The target is GDP-mannose pyrophosphatase from Flavobacteriaceae.

Target sequence: MKYNVLNEKLVYNGFLKIKKATIIHDSFYKETSITCSREMLDRGDSVAVLLHEKDTNQLIFINQFRYPTIKKGTGWLKEIPAGELEFDEDPVECAIREVKEETGYKVNCLDHVSTFYATPGGSSERMYLYFGEVVEKDKEFIGGGVQEENEDILLCKFDASKIDTLLKSGIINDAKSIIALQWFIINKLK

Starting minibinder: MVRYMHFELDRPDGSILVVVVELLPGGYVNVRSVRESDSDPGVKVDMDAEDEEQLRRAVEAARQ

All structures and binding effects described here are model predictions, not experimental findings.

The binder's V2, in its first strand, makes a backbone hydrogen bond with the target's H112. What does V2T do?

Prediction: The mutant ranks about level with the parent, which stays. Threonine keeps the bond, probably because it has valine's branched shape and the contact uses only backbone. Elsewhere, binder S33 loses its hydrogen bond to target E93.

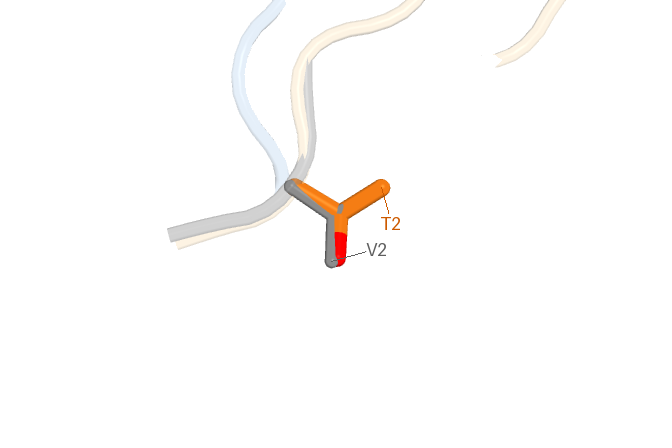
V2T, with no target residue near enough to draw; close-ups show old side chains in gray, new ones in orange and target residues in blue. These views use one predicted model apiece and draw its polar contacts as dashes; the text counts only contacts that most of the models share.

M1, at the binder's tip, rests against target D111. How does M1V fare?

Prediction: The edit is predicted to be tolerated but is not kept. Valine also reaches D111, so methionine's length seems unnecessary.

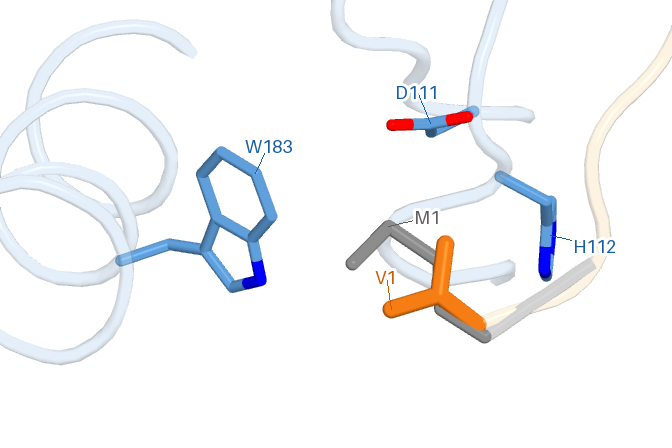
M1V beside target D111, H112 and W183.

Binder Y4 lies against target V92 and Y130, and its backbone hydrogen-bonds to L110. What follows from Y4R?

Prediction: Predicted affinity falls sharply, and no reliable binding arrangement emerges. A flexible, charged side chain is probably a poor substitute for a ring on this hydrophobic patch.

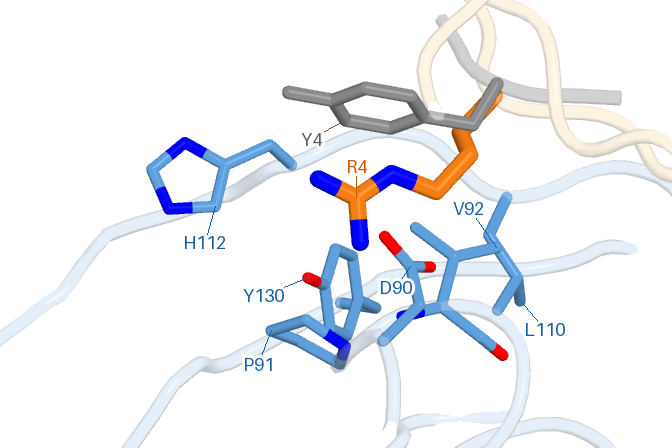
Y4R laid onto the parent's pose, near target V92, L110 and Y130.

In the binder's third strand, R32 packs against target D90 and forms a salt bridge with it. What is the effect of R32V?

Prediction: The mutant ranks better and becomes the parent. Valine only grazes D90. Binder S33 now packs there and M1 reaches target V113, while binder V20 and S33 lose contacts with target E93. An exposed salt bridge may be worth less than valine's preference for strands.

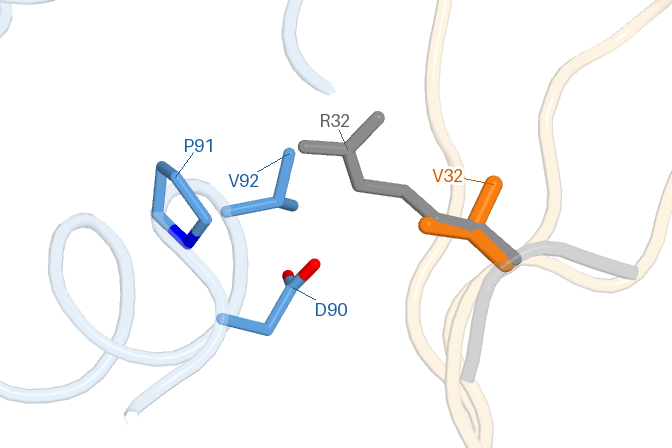
R32V beside target D90, P91 and V92.

Binder V2 still pairs with the backbone of target H112. How does V2Y compare?

Prediction: It ranks worse. The backbone bond survives, but binder M1 loses target V113. Since threonine was tolerated, a small branched residue may suit this position better than a bulky ring.

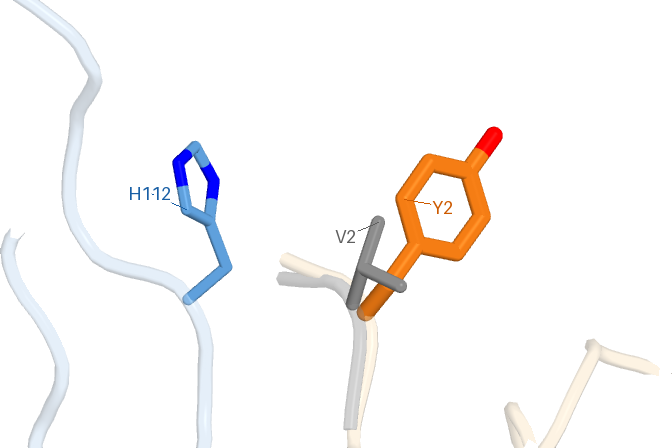
V2Y beside target H112.

In this parent, binder M1 touches target V113. What happens with M1F?

Prediction: Predicted affinity is essentially unchanged, and the parent stands. The ring settles against target W183 and N187 instead. As with valine, the tip seems indifferent to which hydrophobic residue it carries.

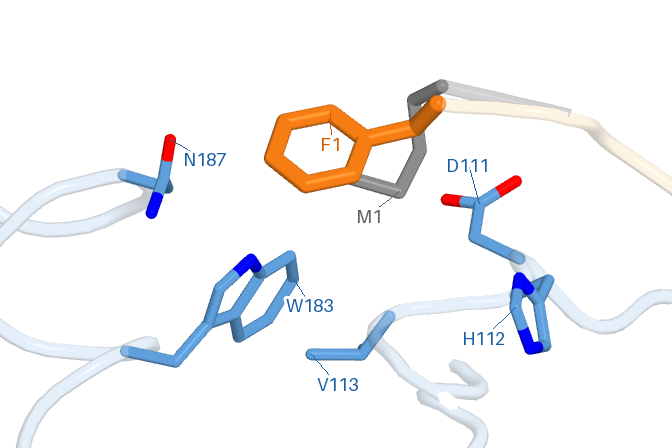
M1F near target V113, W183 and N187.

M5, in the binder's first strand, packs against target C109. What does M5D do?

Prediction: The edit is predicted to be severely damaging, leaving the binder's placement uncertain. Aspartate is short, charged and poor at forming strands, so it may undermine both the packing and the strand pairing.

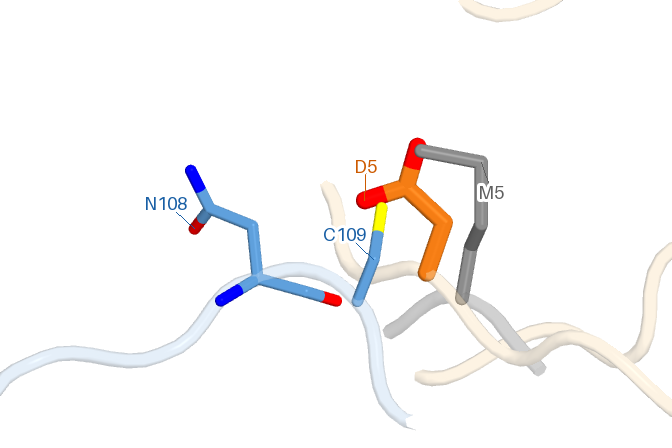
M5D beside target N108 and C109.

The binder's loop residue G42 brushes target F87 and D88. How does G42R fare?

Prediction: The predicted effect is negative. Arginine packs against both residues, and binder R35 against target E93. However, binder M1 loses target V113, P41 loses target E89, and H6 loses a hydrogen bond to target N108. Making room for a side chain may shift the binder.

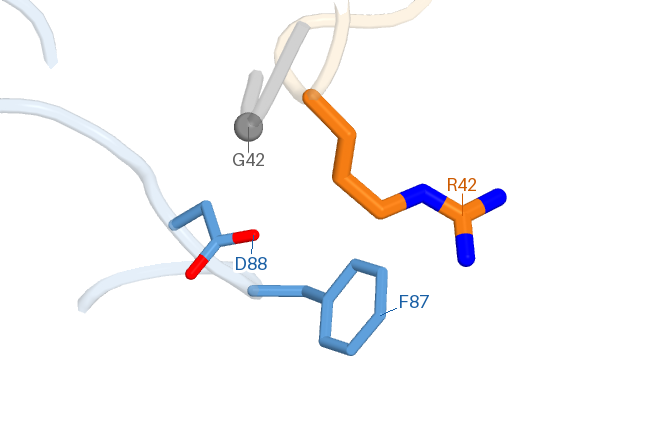
G42R beside target F87 and D88.

R35, in the binder's third strand, forms a salt bridge with target E93. What follows from R35Y?

Prediction: The mutant ranks far worse and has no dependable docked position. Tyrosine cannot supply the positive charge, which suggests that this salt bridge matters much more than the one R32 made.

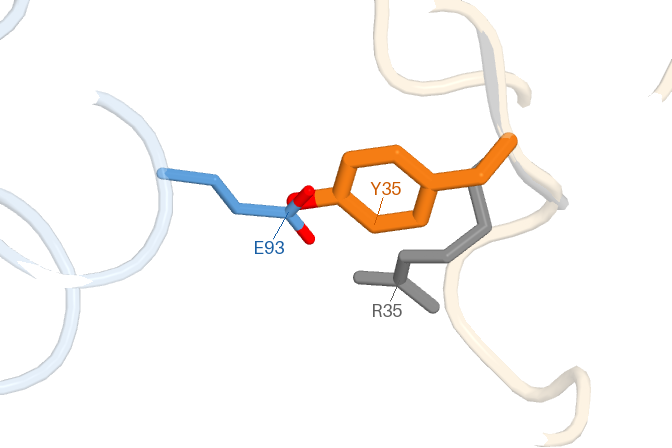
R35Y laid onto the parent's pose, beside target E93.

The binder's loop residue K44 has no consistent contact with the target. What is the effect of K44R?

Prediction: Predicted affinity rises, and R44 joins V32 in the parent. Arginine hydrogen-bonds to the backbone of target D88, while binder P41 gains target E86 and M1 loses target V113. The broad guanidinium group probably reaches a backbone oxygen more readily than lysine's amine.

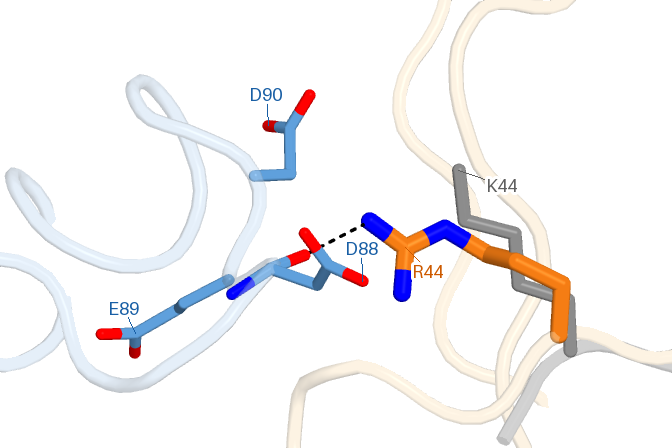
K44R beside target D88, E89 and D90.

Binder G42 now lightly touches target F87, D88 and E89. How does G42Y compare?

Prediction: It ranks worse. Tyrosine only skims F87 and D88, though binder R35 gains packing against target E93. The loop may need a backbone shape that comes most easily to glycine.

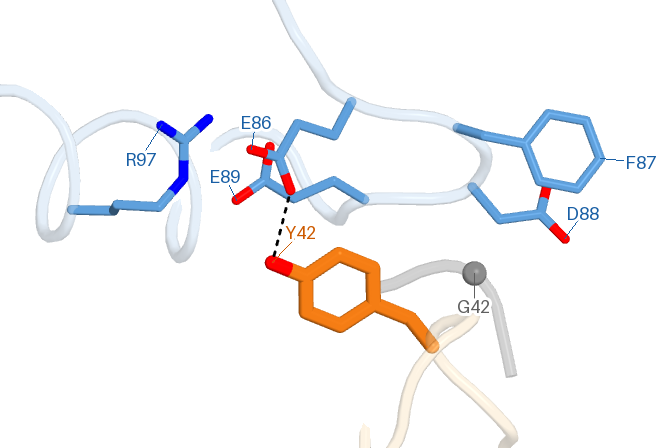
G42Y near target F87, D88 and E89.

R3, in the binder's first strand, lies against target C109 and forms a salt bridge with D111. What does R3K do?

Prediction: The predicted effect is negative. Lysine keeps both interactions, so the contacts alone do not explain the drop. Arginine's forked tip may hold the carboxylate better.

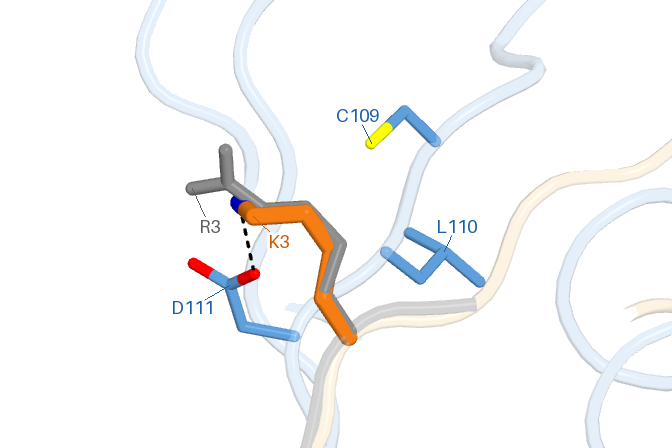
R3K beside target C109, L110 and D111.

With binder R3 still engaging target C109 and D111, how does R3V fare?

Prediction: Predicted affinity falls steeply, and the complex can no longer be modelled with confidence. Valine has neither reach nor charge, and lysine's milder penalty suggests that those properties matter here.

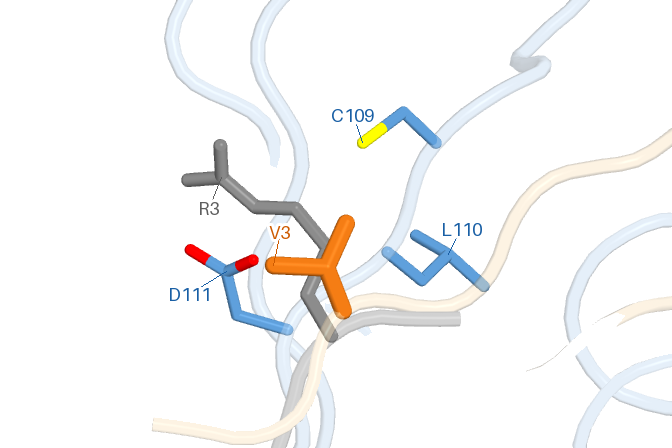
R3V beside target C109, L110 and D111.

H6, in the binder's first strand, packs against target I96 and N108, and hydrogen-bonds to N108 through both backbone and side chain. What happens with H6Q?

Prediction: The edit is predicted to be advantageous and is carried forward. Glutamine keeps the I96 packing and the backbone bond but gives up the other N108 contacts. Those appear dispensable, although their loss does not explain the gain.

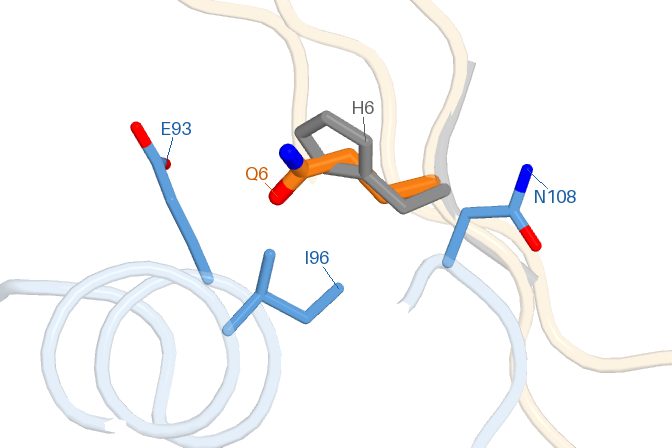
H6Q near target E93, I96 and N108.

In this parent, binder G42 makes a backbone hydrogen bond with target F87. What follows from G42I?

Prediction: The mutant ranks worse. Isoleucine loses that bond and packs against target E89, while binder P41 loses target E86 and E89. Binder R44 gains a salt bridge to target D88 and R35 packs against target E93, without making up the difference. Charged, aromatic and branched replacements all rank below glycine, pointing to a need for its small size or flexibility.

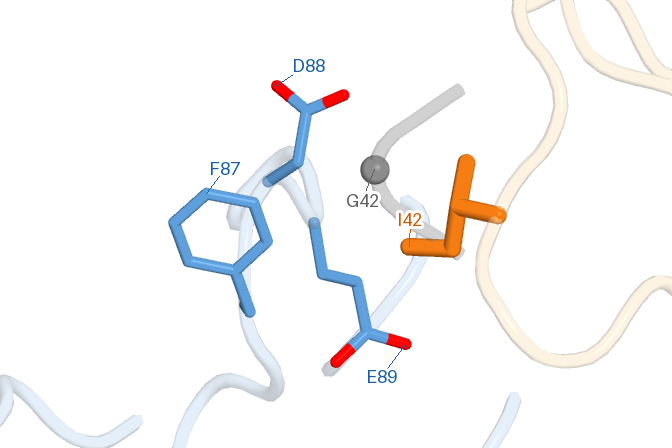
G42I near target F87, D88 and E89, with the old binder laid onto the new pose.

Binder Y4 still contacts target V92, L110 and Y130. What does Y4R do in the present parent?

Prediction: It again ranks far worse, with no trustworthy bound arrangement. The intervening edits apparently do not relieve the need for tyrosine's packing.

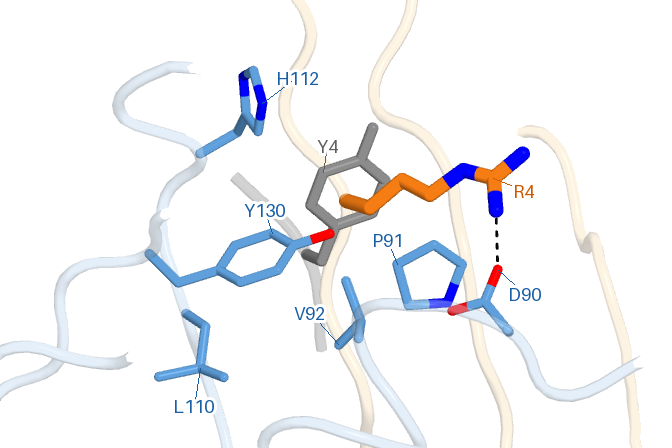
Y4R near target V92, L110 and Y130.

Y28, in the binder's third strand, makes no lasting contact with the target. What is the effect of Y28D?

Prediction: The predicted effect is positive, and the edit is kept. Aspartate also stays clear of the target, so contacts offer no explanation. An effect on the binder's own fold is possible.

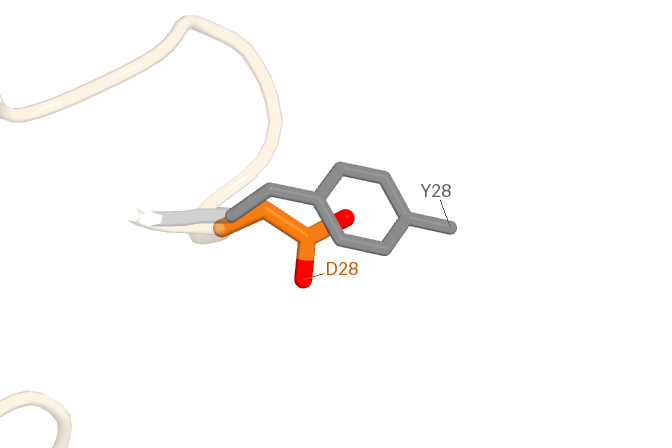
Y28D, with no target residue near enough to draw.

The best design is H6Q+Y28D+R32V+K44R. It ranks far better than the start, and its interface is predicted with confidence.

Final minibinder: MVRYMQFELDRPDGSILVVVVELLPGGDVNVVSVRESDSDPGVRVDMDAEDEEQLRRAVEAARQ

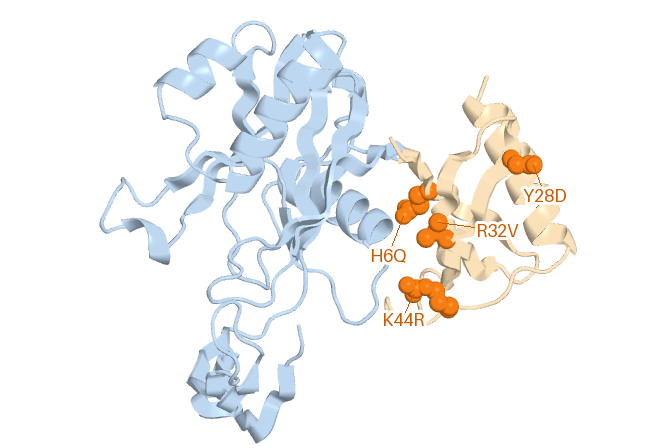
The final complex, with the target in pale blue, the binder in pale orange and the changed side chains as orange spheres.

The predictions favor a binder whose first strand pairs, through positions 2, 4 and 6, with the backbone of target H112, L110 and N108. Along that strand they favor a small branched residue at 2, arginine at 3 for target D111, tyrosine at 4 for target V92 and Y130, methionine at 5 for target C109, and glutamine at 6 against target I96. Position 1 accepts varied hydrophobic residues.

Toward the target's acidic loop and helix, the predictions favor binder R35 for target E93, R44 for the backbone of target D88, and glycine at 42, beside the P41 that packs on target E86 and E89. Positive charge is not preferred everywhere, since valine outranks arginine at 32. Away from the interface, aspartate outranks tyrosine at 28.

The edits predicted to be most damaging put charge at binder position 4 or 5, or remove it from 3 or 35. A bulky ring at 2, lysine at 3 and side chains at 42 are also disfavored.